Researcher: The target is the PqqA binding protein from Pseudomonadota, and the binder is a 79-residue minibinder.

Target sequence: MIVEDAVPRLGAGVKFRFDKVRDAWVLLAPERLFQPDEIAVEILKLVDGARTIASIADTLASRFEAPRELILTDVVTLLQDLADKGVIRL

Starting binder sequence: MLELAKILYEEIYPKKEIVNDAGRRYARAEREAKEAGDYGDEVKEFFSKKLTPLFLIYLGYRSMLYTLKAFIEEEEAKQ

Here is the predicted structure of the unmutated complex.
């Protein structure tokens, strides 16, 4: 269902920021907090409502010298999961 | 195959966490180097060489766990 041309953005009222007390990046939703793992953090740093999923995957594959297909699969899986939770809008 | 997939999931999950924790420690050290103004080309390359393989290993573990979870859920739905 997700295509590479989709442009992900944070859901309404959701913030992605670095929490100094936790020494970790967090997703702040109205009534809950999510602490993404290190791969999810790198993906979420590129979620800006302007970059396509393809562009996110290309950027990460280049930066980490990783196979694009592996990155793309991981990105789609994460963003679908977060979209199901209302944290990401596709 | 269902029981084997569950065993593998339980074996891989803690390894993923160890790699994630290592990645966090290097990312913190890199942030501190940037804040201290100690982020020249040699320091930048050092962190890239440490973080790139950890990223790849972690990405591999995430992929295996997703595959195992999907298989487990599919097989349990047949029961």
């Amino acid at each position: 269902m997700i295509v590479e041309d989709a442009v992900p953005r944070l859901g309404a009222g959701v913030k992605f920021r670095f929490d100094k007390v936790r020494d970790a990046w967090v997703l702040l939703a109205p009534e809950r907090l999510f602490q993404p793992d290190e791969i999810a953090v790198e993906i979420l740093k590129l979620v800006d409502g302007a970059r396509t999923i393809a562009s996110i995957a290309d950027t990460l594959a280049s930066r980490f010298e990783a196979p694009r297909e592996l990155i793309l699969t991981d990105v789609v899986t994460l963003l679908q999961d977060l979209a199901d939770k209302g944290v990401i809008r596709l | 195959m269902l029981e084997l997939a569950k065993i593998l999931y339980e074996e891989i999950y803690p390894k993923k966490e160890i790699v994630n924790d290592a990645g966090r420690r290097y990312a913190r050290a890199e942030r501190e180097a940037k804040e201290a103004g100690d982020y020249g080309d040699e320091v930048k390359e050092f962190f890239s060489k440490k973080l790139t393989p950890l990223f790849l290993i972690y990405l591999g573990y995430r992929s295996m766990l997703y595959t195992l979870k999907a298989f487990i859920e599919e097989e349990e739905a047949k029961q």

What is the site like?

Modeller: It is largely helical, with adjoining loops and strands. Acidic target residues, including D23, D37, E38, E42 and D74, lie among hydrophobic ones such as F18, I39, F64 and I71. All structures and effects on binding here are computed from a model's assessment of the interface, not measured.

Researcher: The first trial is N20->Y, in binder helix 1. The starting design has no reliable placement on the target, so N20 has no assignable partners. Is the binder predicted to bind more or less avidly?

Modeller: Less avidly, it seems. The placement remains uncertain, so no contacts explain the result. The starting design stays as the parent sequence, the best so far, on which the next replacement is made.

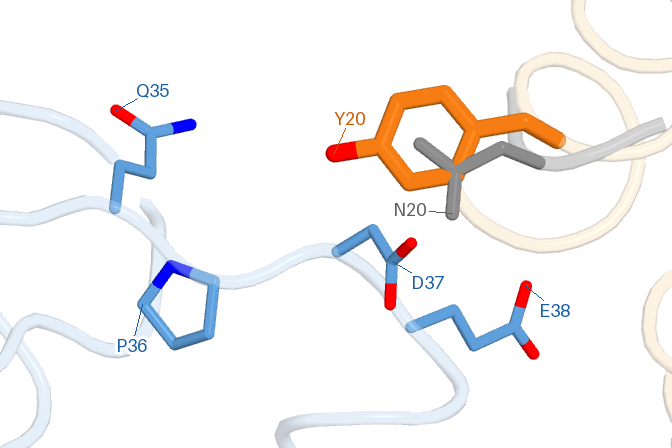
Binder N20->Y near target D37 and E38, with the old side chain gray, the new one orange and target residues blue. The close-ups each come from a single predicted structure, whose polar contacts are dashed; a bond that most other predictions lack is treated as absent in the text.

Researcher: R62->K is in binder helix 2, where the arginine's partners are likewise undefined. Does it reduce the predicted affinity?

Modeller: Yes, it reduces it, and R62 stays. Lysine keeps the positive charge, so arginine's reach or broad guanidinium group may matter, but without a dependable bound structure that is conjecture.

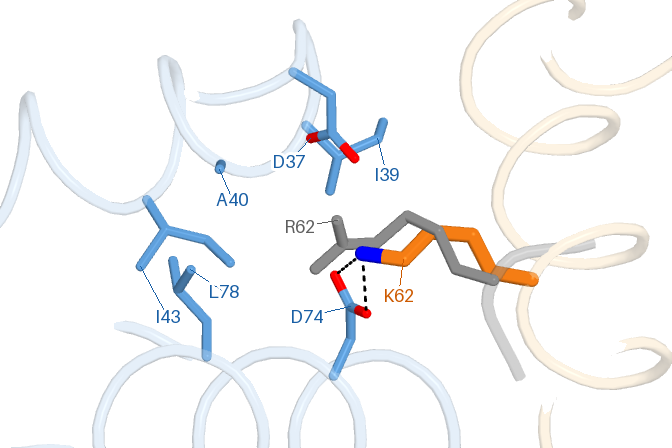
Binder R62->K with target D37, I39 and D74.

Researcher: G23->I replaces a helix 1 glycine, also without defined contacts. Which direction does the computed affinity move?

Modeller: Upward. The binder now has a credible placement, with I23 resting against target E38. Isoleucine can cover the carbon stretch of a glutamate side chain, and removing a flexible glycine may also steady the helix. I23 joins the parent sequence.

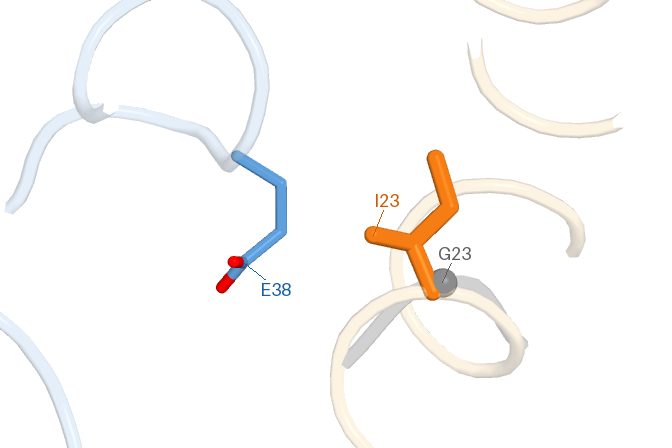
Binder G23->I beside target E38.

Researcher: Binder F55, in helix 2, lies against target E38, I39, E42 and F64. Does F55->Y favour binding or disfavour it?

Modeller: Neither, the prediction suggests. Tyrosine keeps target I39, E42 and F64 but loses E38. The ring probably does the work, with the hydroxyl adding no evident benefit. F55 stays.

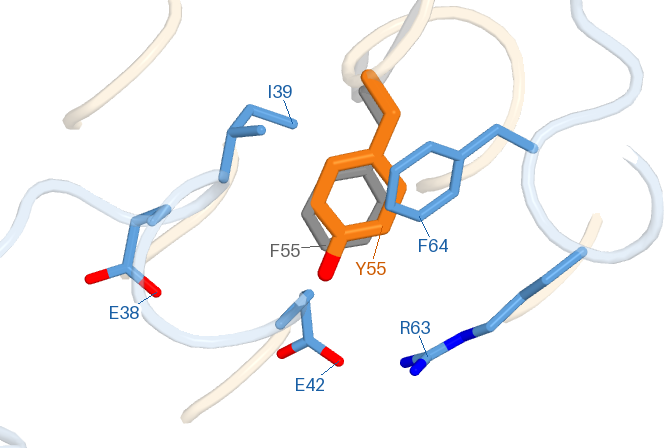
Binder F55->Y among target E38, I39, E42 and F64.

Researcher: Binder S48, in helix 2, makes no lasting contact with the target. After S48->D, is modelled binding more or less avid?

Modeller: Apparently neither; it looks unchanged. Aspartate finds no consistent partner either, and its charge is presumably too distant to matter. The parent sequence keeps S48.

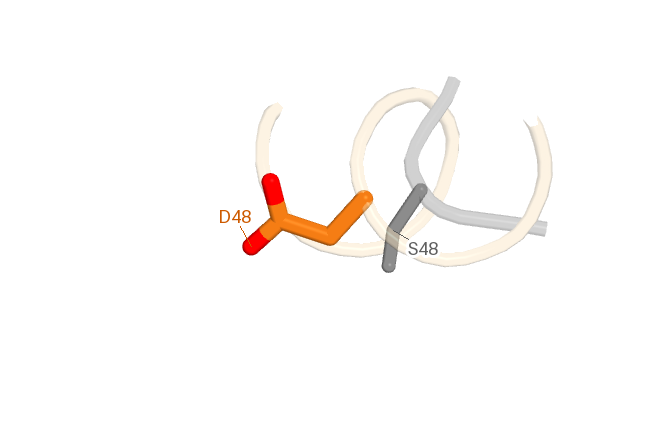
Binder S48->D, with no target residue near enough to be drawn.

Researcher: Binder T52, in helix 2, touches target E65. Does T52->Y reduce the predicted affinity?

Modeller: No, it leaves it as is. Tyrosine meets target R63 and F64 instead, which looks like an even exchange of contacts. T52 is retained.

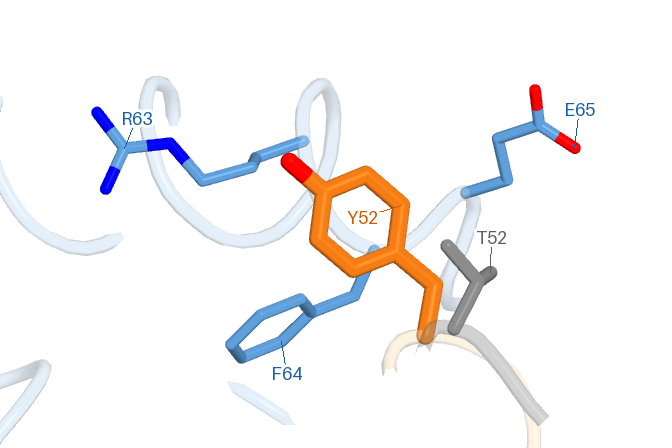
Binder T52->Y with target R63, F64 and E65.

Researcher: Binder L59, in helix 2, sits against target I39, L70, I71 and D74. Which way does affinity move with L59->Y?

Modeller: Downward, by prediction, and the binder no longer settles convincingly on the target. This mostly hydrophobic patch probably suits leucine but cannot accommodate a larger, rigid ring with a polar tip. L59 stays.

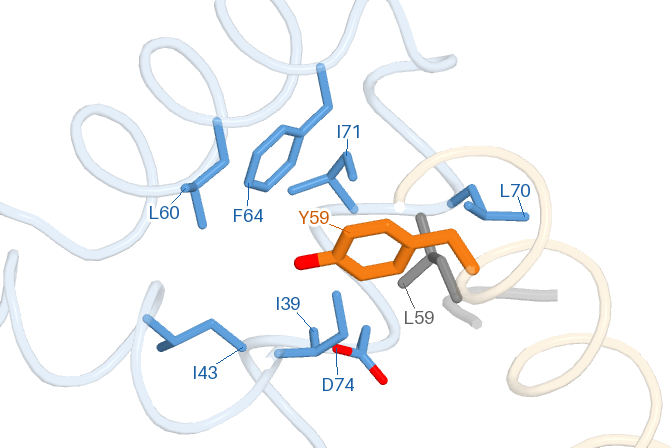
Binder L59->Y among target I39, L70, I71 and D74.

Researcher: Binder R31, in helix 1, leans on target F18 and forms a salt bridge with target D23. Does R31->L favour or disfavour modelled binding?

Modeller: It disfavours it, and the bound arrangement becomes uncertain. Arginine offers both a carbon chain for packing and a charged end. Leucine offers only packing, so the missing salt bridge is a likely cause. R31 stays.

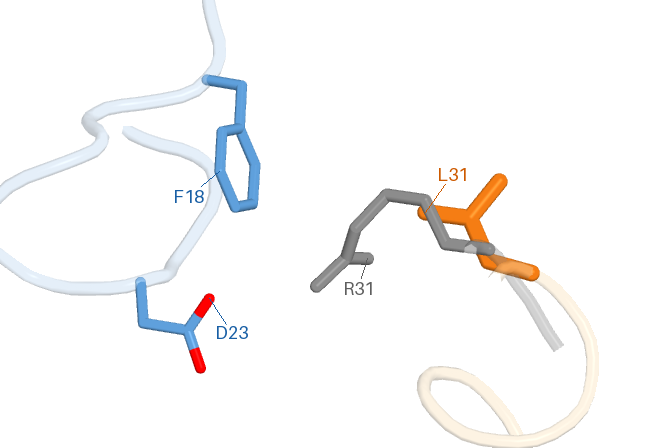
Binder R31->L beside target F18 and D23.

Researcher: Binder A27, in helix 1, has no regular partner on the target. After A27->K, is the binder expected to bind more or less avidly?

Modeller: More avidly, it seems. Lysine reaches target E38 and E42 and forms salt bridges with them. It also approaches the positive target K45, but attraction apparently outweighs that repulsion. K27 joins I23 in the parent sequence.

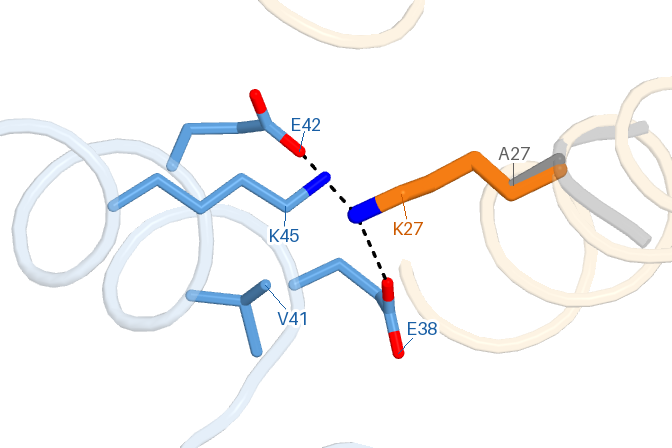
Binder A27->K with target E38, E42 and K45.

Researcher: Binder Y58, in helix 2, hydrogen-bonds to target D37 and lies against both it and target I39. Does Y58->L reduce the predicted affinity?

Modeller: No, it raises it greatly. Leucine nestles against target E38 and I39. Elsewhere, binder K16 and N20 gain contact with target D37, K16 also forming a salt bridge, while binder T52 loses a contact with target F64. Removing the bulky ring may let helix 1 close in on D37, more than repaying the lost hydrogen bond. L58 is carried forward.

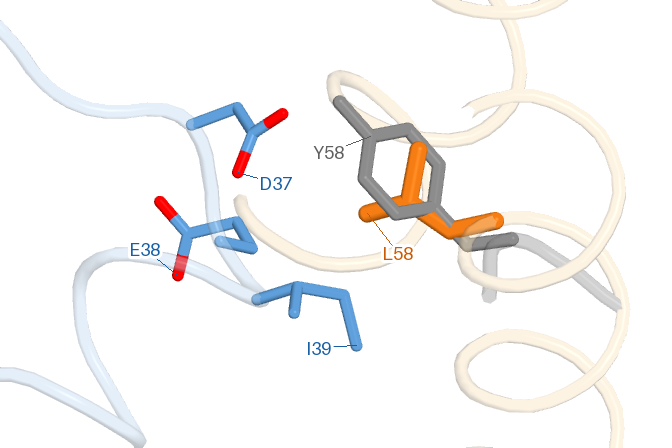
Binder Y58->L beside target D37, E38 and I39.

Researcher: Binder R62 now forms salt bridges with target D37 and D74, and rests on D37 and I39. Which direction does the computed affinity take with R62->Y?

Modeller: Steeply downward. Tyrosine lies against target D74, T77 and L78 and hydrogen-bonds to the L78 backbone, while binder S63 gains a hydrogen bond to target D74. But the arginine's salt bridges are gone, and binder K16 also lets go of target D37. The new neutral contacts apparently cannot make up for those charge pairs. R62 stays.

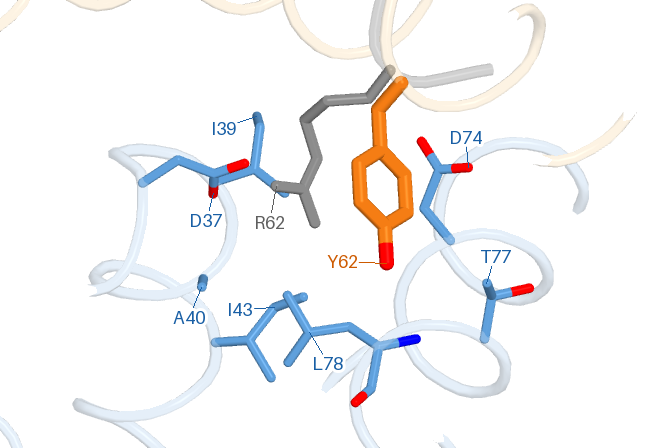
Binder R62->Y with target D37, D74, T77 and L78.

Researcher: Binder L58 touches target E38 and I39. Does L58->N favour binding or disfavour it?

Modeller: It disfavours it in the prediction. Asparagine keeps only I39, and packing is lost between binder F55 and target E38, and between binder R62 and target D37. A polar amide may be poorly suited to lying against hydrophobic I39. L58 stays.

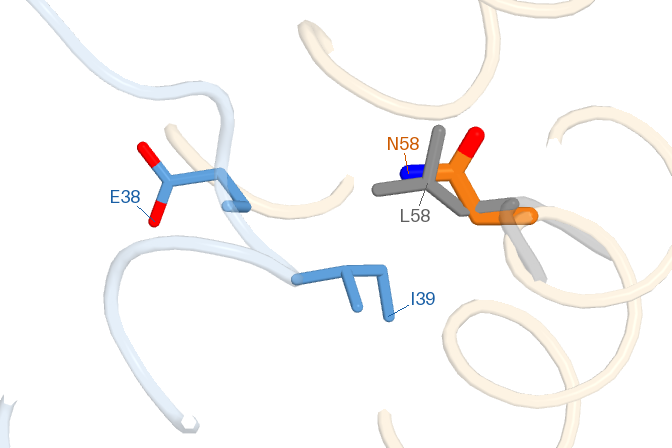
Binder L58->N beside target E38 and I39.

Researcher: Binder Y66, in helix 2, lies on target D74 and T77. After Y66->A, is predicted binding more or less avid?

Modeller: Apparently neither. Alanine only grazes target T77, so the ring's contacts seem to contribute little. A residue can sit at the interface without holding it together. The parent sequence keeps Y66.

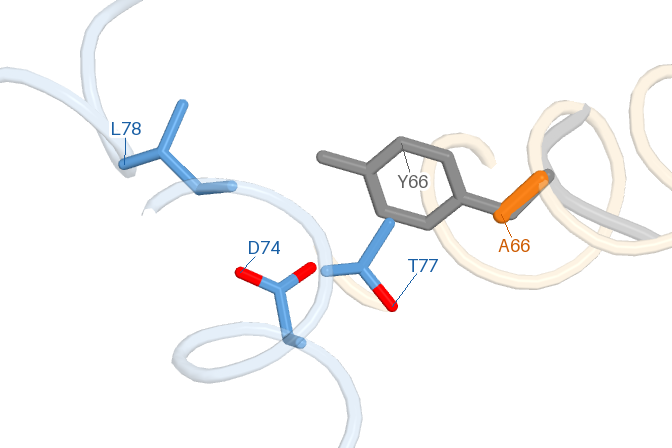
Binder Y66->A near target D74, T77 and L78.

Researcher: L58->A returns to the binder leucine that meets target E38 and I39. Does it reduce the modelled affinity?

Modeller: No, it leaves it about the same, and L58 stays. Alanine touches only I39. Binder F55 and R62 lose the same packing as with asparagine, and binder K16 no longer packs against target D37. Lost contacts alone therefore don't explain asparagine's result. The likelier reading is that this position accepts small or medium nonpolar side chains, while asparagine is too polar and tyrosine too bulky.

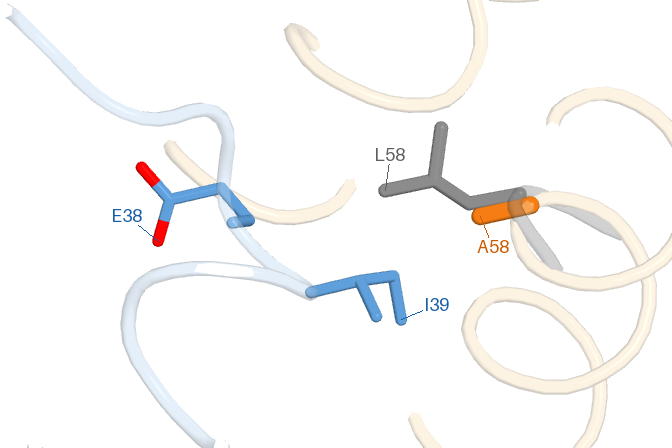
Binder L58->A beside target E38 and I39.

Researcher: Binder N20 now touches target D37 and E38 and hydrogen-bonds to the E38 backbone. Where does the predicted affinity move with N20->D?

Modeller: Nowhere; it stays put. Aspartate keeps the backbone hydrogen bond and the D37 contact, but puts negative charge near both acidic residues. Binder R24 also loses its hydrogen bond to the backbone of target D23. The contacts don't show why this is tolerated, though the preserved shape and backbone bond may count for more than charge here. N20 stays.

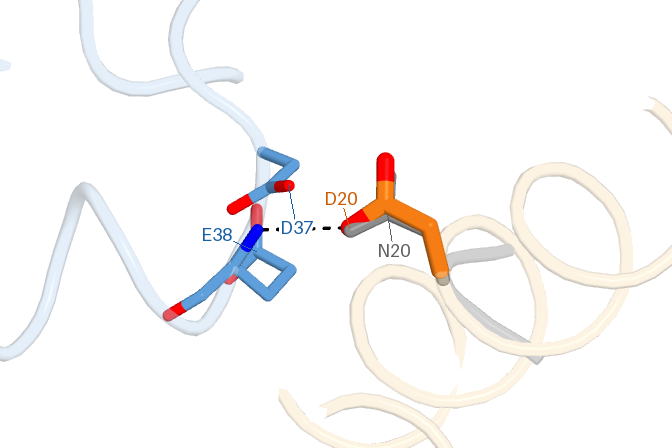
Binder N20->D with target D37 and E38.

Researcher: R62->F replaces the binder arginine that spans target D37 and D74 and touches I39. Does it favour or disfavour computed binding?

Modeller: It strongly disfavours it. Phenylalanine reaches only target T77, although binder S63 again gains a hydrogen bond to target D74. This time binder K16 keeps its salt bridge, which points to the loss of arginine's own interactions as the cost common to both aromatic replacements. R62 stays.

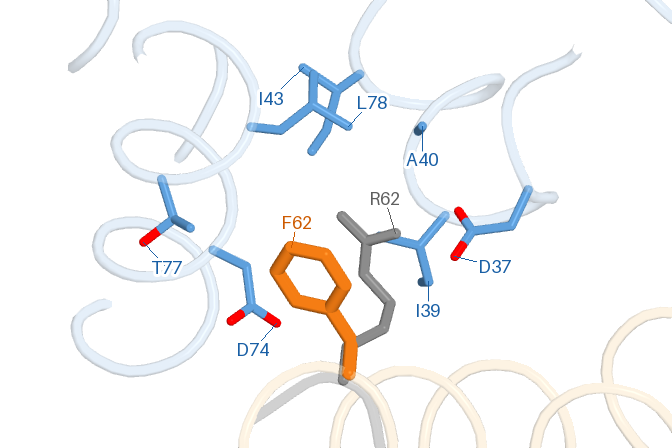
Binder R62->F with target D37, I39, D74 and T77.

Researcher: Binder I23, in helix 1, rests against target E38. After I23->M, is the binder predicted to bind more or less avidly?

Modeller: Apparently neither; binding looks unchanged. Methionine also covers E38. Binder K27 gains a hydrogen bond to that residue's backbone, binder F55 trades target E38 and E42 for A66 and I71, and binder L58 loses target E38. These shifts seem to balance, suggesting either hydrophobic side chain will serve. I23 stays.

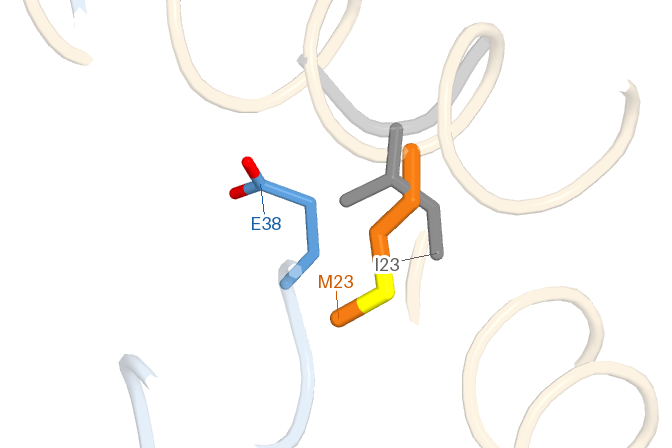
Binder I23->M beside target E38.

Researcher: Which design ranks best overall?

Modeller: The one carrying G23->I, A27->K and Y58->L. Its predicted binding is far better than that of the start, and its interface is modelled with confidence.

Its sequence is: MLELAKILYEEIYPKKEIVNDAIRRYKRAEREAKEAGDYGDEVKEFFSKKLTPLFLILLGYRSMLYTLKAFIEEEEAKQ

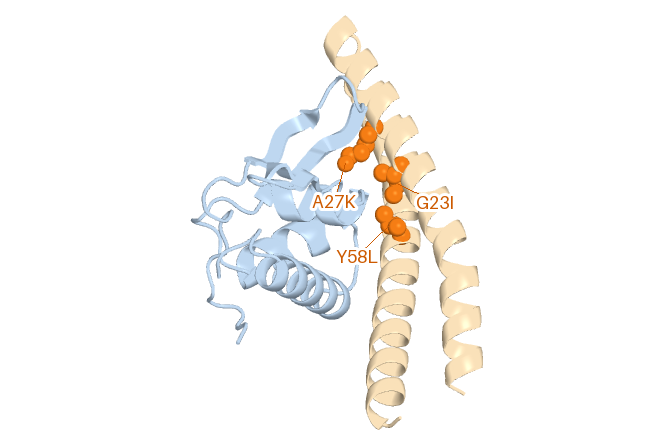
The whole final complex, with the target pale blue, the binder pale orange and the side chains from G23->I, A27->K and Y58->L as orange spheres.

Researcher: What does this target want from a binder?

Modeller: The predictions favour positive side chains facing its acidic residues, around a nonpolar centre. Binder R62 bridges target D37 and D74; aromatic rings there are very costly, and even lysine fares worse in the starting design. Binder R31 pairs with target D23, and binder K27 with target E38 and E42. Binder K16 and R28 add salt bridges to target D37 and D23 respectively, though no trial tests them directly.

Around target I39, the predictions favour an aromatic ring at binder position 55, leucine at 59, and leucine or alanine at 58. At binder position 23, isoleucine or methionine covers target E38, and at 20, asparagine or aspartate bonds to that residue's backbone. The replacements tried at binder positions 48, 52 and 66 make little difference.

The predictions argue against removing the binder's arginines at 31 or 62, leaving glycine at 23, placing a polar amide at 58, or putting tyrosine at 58 or 59 or, in the starting design at least, at 20.